User: The target is the U32 family peptidase C-terminal domain-containing protein from Marinimicrobium alkaliphilum, and the binder is a 64-residue minibinder.
Target sequence: QQWVAEPVAEQGGWTEVDAKNGFAVGDRLTLLTPAGNHTFTPTALRDKTGQPIERAPGSGHRVQLQLPEGCEPSMALVVREL
Starting binder sequence: SMTPEERENALGLIELLGREAADTEEAIRSGEASTPDEKAHLESNLDDLRKARGRLIAAVEESN
Every structure and every change in binding discussed here is computed, not measured. Take E32A first. Weaker or stronger: the binder with this change?

Model: Neither; predicted binding stays about the same. Glu32 of the binder sits in the loop between its two helices and has no steady contact with the target. Ala32 has none either. Removing a charge that the target doesn't feel plausibly costs nothing and gains nothing, so the parent sequence stays as it is.

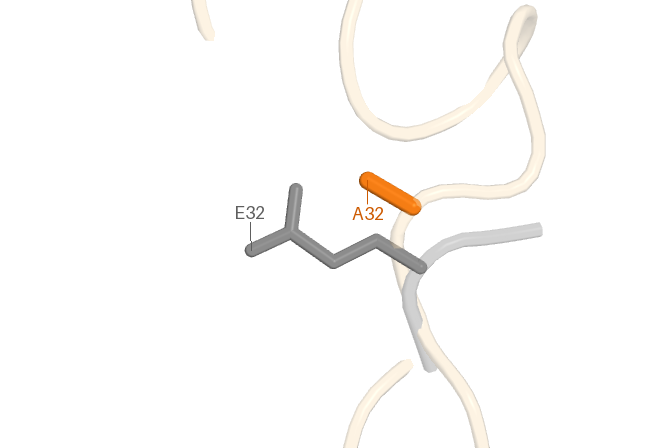
E32A in the binder's loop, with the old side chain in gray and the new one in orange; no target residue (these would be blue) is close enough to be drawn. These views use one predicted model apiece and draw its polar contacts as dashes; the text goes by what most predictions agree on, which may be fewer bonds.

User: Next, a mutant with three changes on helix 1: L13K, L16N and E20D. Does this variant still hold onto the target as well as before?

Model: No, it is predicted to hold on far less well. In the parent sequence, Leu13 lies against the target's Leu32, Thr33 and Pro34, while Leu16 and Glu20 only graze the surface. With all three changes, the model no longer gives a reliable placement on the target, so there are no new contacts to read. A likely reason is that a charged lysine and a polar asparagine replace two greasy side chains facing a largely nonpolar patch. The three changes come together, so the loss can't be pinned on one. The parent sequence is unchanged.

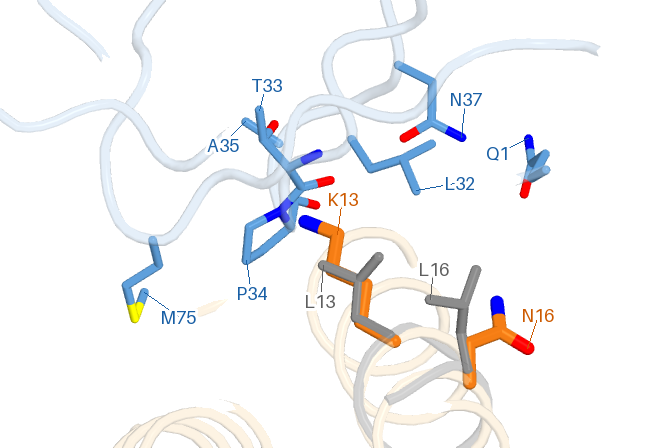
L13K and L16N, with the variant laid onto the earlier design's pose, near the target's Leu32, Thr33, Pro34 and Met75.

User: Position 13 again, now as the single change L13M. Does it strengthen the binding of the binder to the target?

Model: Yes, the prediction is much stronger binding. Met13 keeps Leu13's contacts with the target's Leu32, Thr33 and Pro34 and adds one with Leu77. Around it, the binder's Met2 now meets Pro34 and Leu17 meets Trp3, though Leu56 loses its contact with Met75. Methionine is nonpolar like leucine but longer and more flexible, which may be what lets it touch more of this greasy patch. The parent sequence now carries L13M.

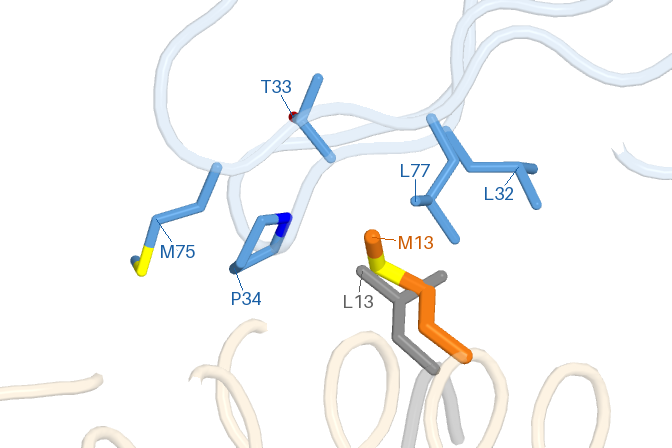
L13M beside the target's Leu32, Thr33, Pro34, Met75 and Leu77.

User: Moving to helix 2: were the binder to carry A52L, how would it fare against the target relative to the parent sequence?

Model: Likely worse. Ala52 is a small residue resting against the target's Trp3. Leu52 touches Met75 and Leu77 instead, and the contact with Trp3 goes. The binder's Leu17 also lets go of Trp3, and Glu20 loses its side-chain hydrogen bond to the Trp3 backbone. Meanwhile the binder's Asp48 ends up near the target's Glu6, another negative charge. The extra bulk probably disturbs a closely packed spot, and the new greasy contacts don't make up for it in the prediction. Ala52 stays.

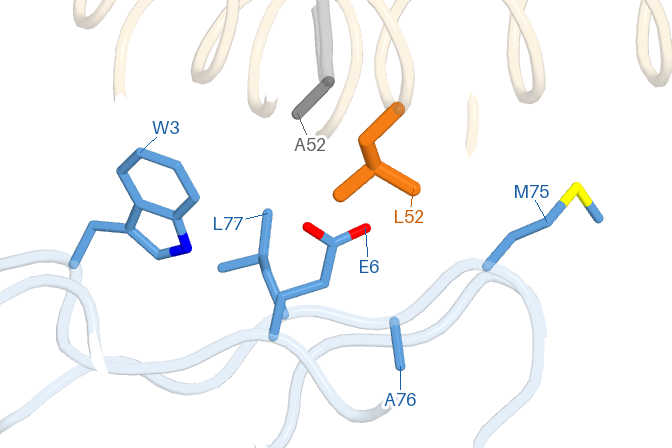
A52L beside the target's Trp3, Glu6, Met75 and Leu77.

User: Now E20F, back on helix 1. Weaker or stronger?

Model: Neither, by prediction. Glu20 lies against the target's Gln2 and Trp3, and its side chain hydrogen-bonds to the backbone of Trp3. Phe20 gives up that hydrogen bond but keeps both neighbors and adds Val79. One kind of contact seems to be traded for another: a polar link for more nonpolar surface. Elsewhere, Leu17 and Ala52 lose touch with Trp3 while His41 gains a hydrogen bond to the Lys20 backbone. The parent sequence keeps Glu20.

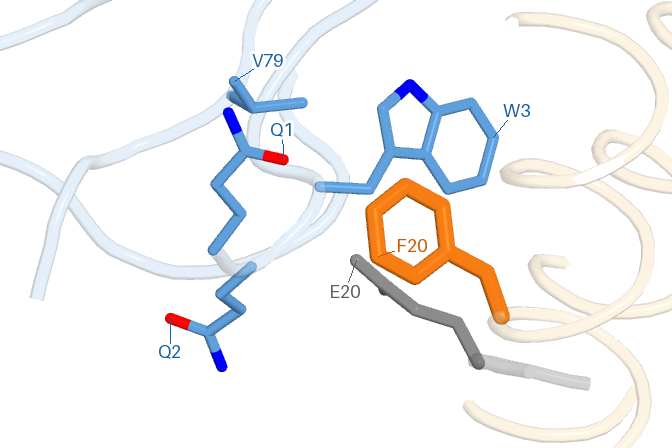
E20F beside the target's Gln1, Gln2, Trp3 and Val79.

User: Position 13 holds methionine now. Does an M13F variant still hold onto the target as well as before?

Model: No, it is expected to hold on far less well. Phe13 still lies against the target's Leu32, Thr33 and Pro34, but the contact that Met13 makes with Leu77 disappears, and the neighboring Ala10 loses its contact with Pro34. Phenylalanine is just as greasy, so polarity can't be the problem; its bulky, rigid ring may simply fit this site less well than a flexible chain. Met13 stays.

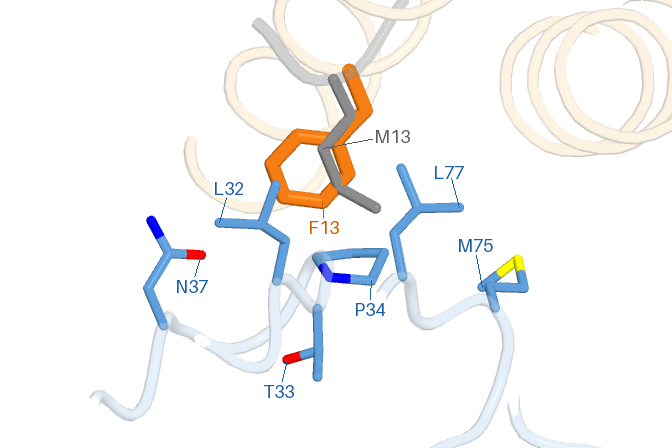
M13F beside the target's Leu32, Thr33, Pro34, Met75 and Leu77.

User: Consider a mutant combining E6K on helix 1 with A52L and R55M on helix 2. Does it strengthen the binding?

Model: No, binding is predicted to get weaker. Lys6 keeps the contact of the binder's Glu6 with the target's Pro34 and adds Ala35. Met55 reaches the target's Met75 but gives up the salt bridge between Arg55 and the target's Glu6. Leu52 again swaps Trp3 for Met75 and Leu77. A52L is already predicted to weaken binding by itself, so it may account for much of this result; what the other two changes contribute isn't separated. The parent sequence is unchanged.

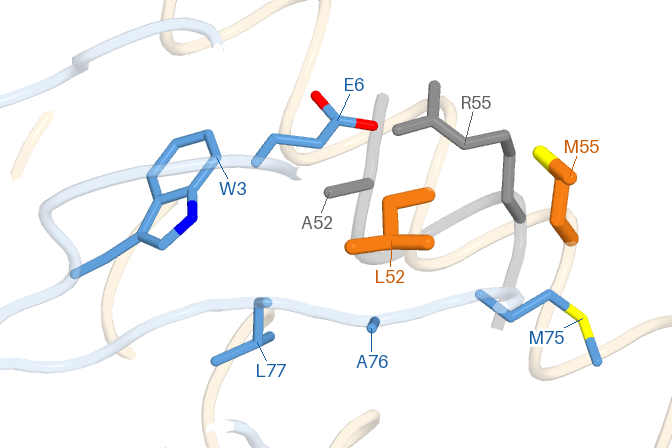
A52L and R55M beside the target's Trp3, Glu6, Met75 and Leu77.

User: Were the binder to carry N9D, a single change on helix 1, how would it fare relative to the parent sequence?

Model: Likely far worse. Asn9 touches the target's Pro34, and its side chain hydrogen-bonds to that residue's backbone. Asp9 is almost the same size and still touches Pro34, but the hydrogen bond is gone. The swap turns a neutral amide into a negative charge, which probably suits this piece of backbone badly. Asn9 remains in the parent sequence.

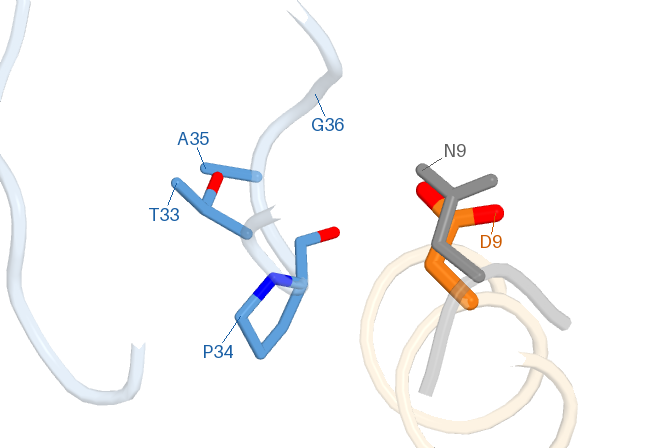
N9D beside the target's Thr33, Pro34, Ala35 and Gly36.

User: Then L56M, on helix 2. Weaker or stronger?

Model: Neither; the prediction is about level. Leu56 only grazes the target's Pro34 and Met75, whereas Met56 makes fuller contact with both. Both side chains are nonpolar and similar in size, which fits a small effect, although the added contact brings no predicted gain. The parent sequence keeps Leu56.

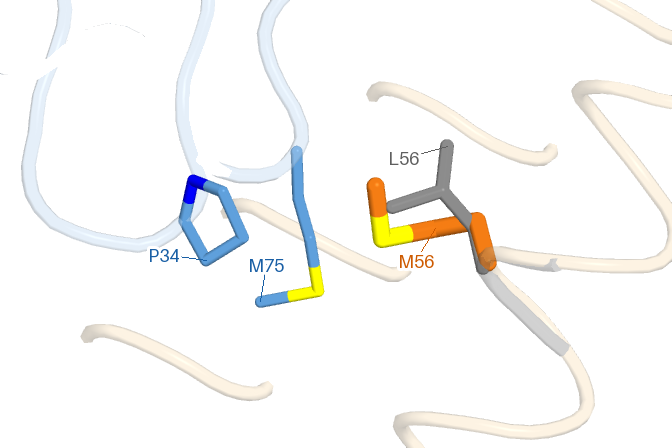
L56M beside the target's Pro34 and Met75.

User: Here is another triple mutant: E20W on helix 1, with S44R and L49E on helix 2. Does it still hold onto the target as well as before?

Model: Yes, and the prediction is much better binding. Trp20 gives up Glu20's hydrogen bond to the Trp3 backbone and its contact with Gln2, but lies against the target's Trp3, Leu77 and Val79. Ser44 merely grazes Ser59; Arg44 forms a salt bridge with the target's Asp18, hydrogen-bonds through its side chain to the Ser59 backbone, and touches Gly60. Glu49 stays against Trp3, as Leu49 did. The new aromatic surface and the paired charges are plausible sources of the gain, but the mutant doesn't show how it divides among the three changes. All three join L13M in the parent sequence.

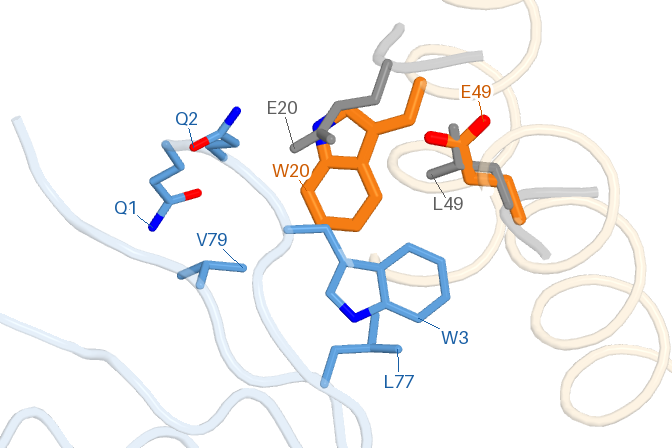
E20W and L49E beside the target's Gln2, Trp3, Leu77 and Val79.

User: On that new parent sequence, take L17A, N45D and A59V together. Do they strengthen the binding?

Model: No, binding is predicted to become much weaker. Leu17 lies against the target's Trp3 and Leu77, and Ala17 has no steady contact. Asn45 hydrogen-bonds to the target's Asn21, and Asp45 loses that link. Val59 still touches Met75, as Ala59 did. The damage spreads: His41 loses hydrogen bonds to Asn21 and Ser59, and Arg44 loses its salt bridge with Asp18. Much of the polar network on helix 2 is gone, which may explain the drop, but this mutant alone can't say which change is responsible. Nothing is carried forward.

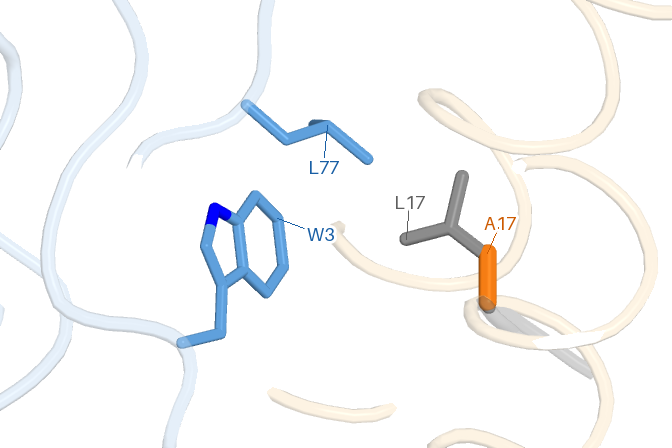
L17A beside the target's Trp3 and Leu77.

User: Were the binder to carry E6R, N45D and E49T, how would it fare relative to the parent sequence?

Model: Likely far worse. Arg6 does well on paper: it keeps Pro34, adds Ala35 and forms a salt bridge with the target's Glu72. But Asp45 again loses the hydrogen bond to Asn21, and the shorter Thr49 only grazes Trp3, where Glu49 lies firmly against it. Leu17 also loses Trp3. The new salt bridge evidently doesn't offset the rest. N45D is shared with the previous mutant, which makes it a suspect, though not a proven cause. The parent sequence stands.

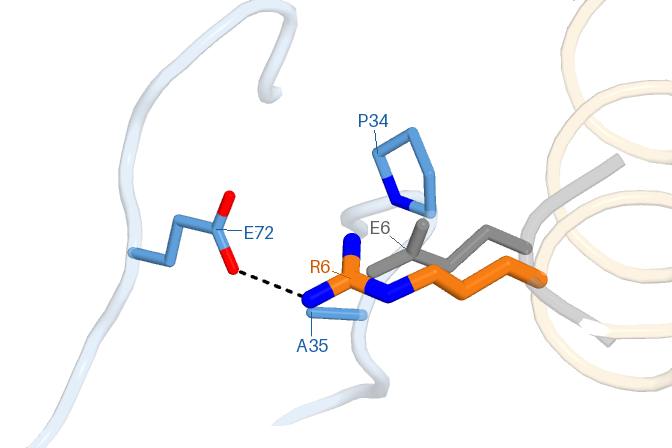
E6R beside the target's Pro34, Ala35 and Glu72.

User: What about L17A by itself? Weaker or stronger?

Model: Neither; predicted binding is about the same. Ala17 loses Leu17's contacts with the target's Trp3 and Leu77, yet the prediction hardly moves. Other side chains, such as Trp20, also cover those two residues, which may be why the loss is tolerated. It also suggests that the large drop in the triple mutant with L17A depends on N45D, A59V or the combination. Leu17 stays in the parent sequence.

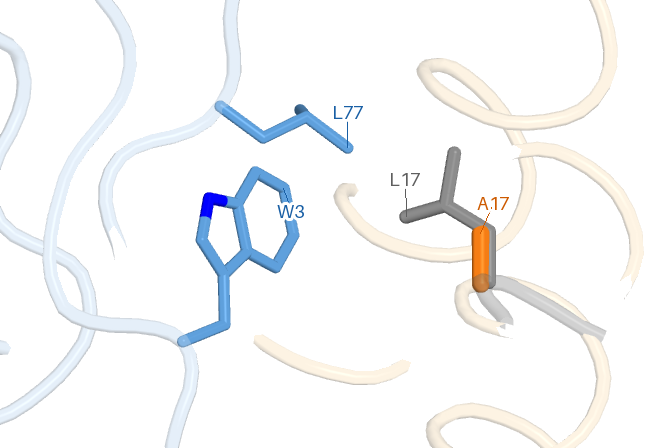
L17A, as a single change, beside the target's Trp3 and Leu77.

User: Next come A10P on helix 1 and E49D and R55M on helix 2. Does this variant still hold onto the target as well as before?

Model: No, it is predicted to hold on far less well, and the model gives no dependable placement for it. In the parent sequence, Ala10 touches the target's Pro34, Glu49 touches Trp3, and Arg55 pairs with the target's Glu6. Proline commonly disrupts a helix when placed inside one, so A10P is a reasonable suspect. R55M also removes a charge that pairs with Glu6, and the changes aren't tested apart here. The parent sequence keeps all three residues.

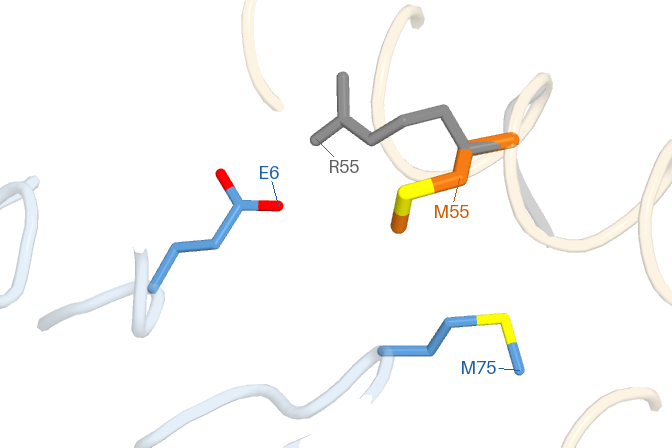
R55M, with the variant laid onto the earlier design's pose, near the target's Glu6 and Met75.

User: Do D48S, L56Y and A59K, all on helix 2, strengthen the binding?

Model: No, binding is predicted to get weaker. Ser48 still touches the target's Trp3 and Lys20, but it cannot keep Asp48's salt bridge with Lys20. Tyr56 gains contact with Leu77 and a side-chain hydrogen bond to the Ala76 backbone, and Lys59 stays against Met75. Nearby, Arg44 loses its salt bridge with Asp18. Losing paired charges probably outweighs what Tyr56 adds, though the three effects aren't separated. The parent sequence is unchanged.

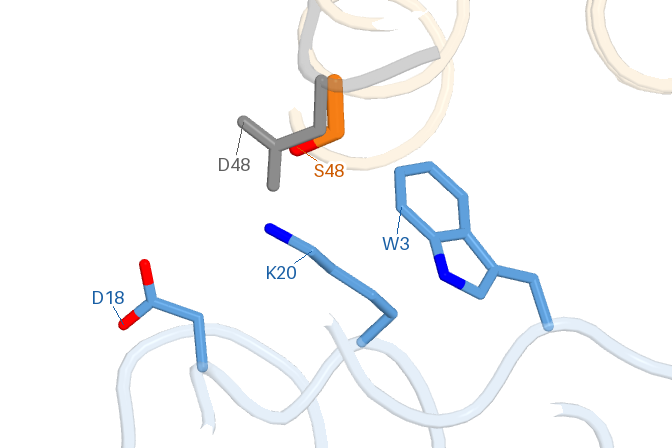
D48S beside the target's Trp3, Asp18 and Lys20.

User: Were the binder to carry E6D, N9E and M13Q on helix 1, how would it fare relative to the parent sequence?

Model: Likely worse. Asp6 still touches the target's Pro34. Glu9 reaches Thr33, Pro34 and Met75 but loses Asn9's hydrogen bond to the Pro34 backbone. Gln13 gains a side-chain hydrogen bond to the Met75 backbone and keeps Leu77, but drops Leu32, Thr33 and Pro34. Putting a polar side chain where Met13 covers a greasy patch is a likely cost, as is the lost hydrogen bond at position 9; their shares are unknown. Met13 and Asn9 stay.

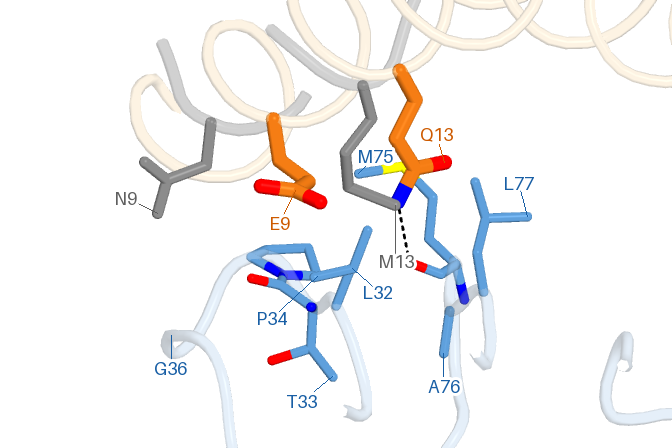
M13Q and N9E beside the target's Leu32, Thr33, Pro34, Met75 and Leu77.

User: And L16V and L17K on helix 1 with R44A on helix 2: weaker or stronger?

Model: Much weaker, by prediction, and the binder shifts its position on the target. Val16 moves from grazing Leu32 to touching Trp3, Leu77 and Val79, and Lys17 still lies against Trp3 and Leu77. Ala44, however, has no steady contact, so the salt bridge with Asp18 and the hydrogen bond to the Ser59 backbone both vanish. That loss is a plausible cause, but the shift and the other two changes blur the picture. The parent sequence remains.

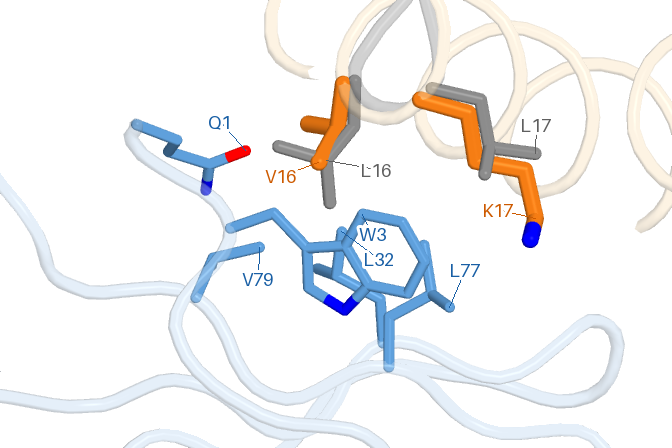
L16V and L17K, with the old binder laid onto the new pose, near the target's Trp3, Leu32, Leu77 and Val79.

User: Which sequence is the best overall, then?

Model: It is the starting binder with L13M, E20W, S44R and L49E, predicted to bind far more strongly than the start.
Best binder sequence: SMTPEERENALGMIELLGRWAADTEEAIRSGEASTPDEKAHLERNLDDERKARGRLIAAVEESN

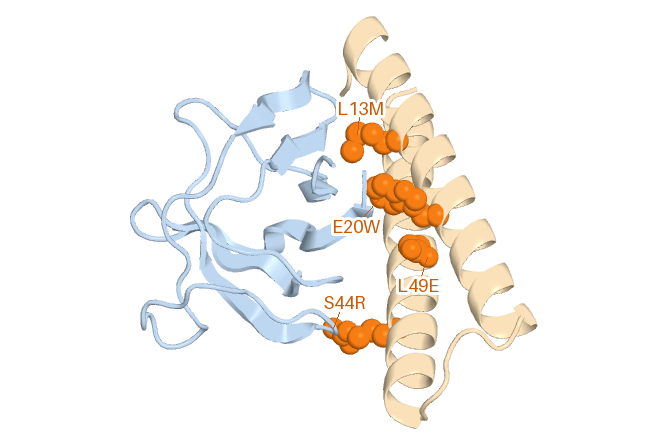
The whole predicted complex, target in pale blue and binder in pale orange, with the side chains that differ from the start shown as orange spheres.

User: So what does this target want from a binder?

Model: On helix 1, the predictions favor a flexible, nonpolar side chain at position 13, over the target's Leu32, Thr33, Pro34 and Leu77. Methionine beats leucine there, phenylalanine does badly, and lysine and glutamine appear only in weaker combinations. Position 9 wants asparagine, hydrogen-bonded to the Pro34 backbone; aspartate alone is costly. Position 20 can take a large aromatic against Trp3 and Val79: phenylalanine is neutral in the earlier background, and tryptophan belongs to a much stronger trio. Leucine at 17 makes contacts but seems dispensable.

On helix 2, the predictions favor charges that match the target's: arginine at 44 facing Asp18, aspartate at 48 facing Lys20, and arginine at 55 facing Glu6. The evidence for each comes from combined changes, so it is suggestive only. Position 52 should stay small beside Trp3, since leucine weakens binding even alone. Asparagine at 45 looks worth keeping, because both mutants with aspartate there fall far behind. Position 56 accepts leucine or methionine about equally.

What to avoid is a polar or bulky, rigid side chain at 13, a lost hydrogen bond at 9, extra bulk at 52 and, more tentatively, proline within helix 1. New contacts alone are a poor guide: several weaker mutants gain some while losing others that seem to matter more.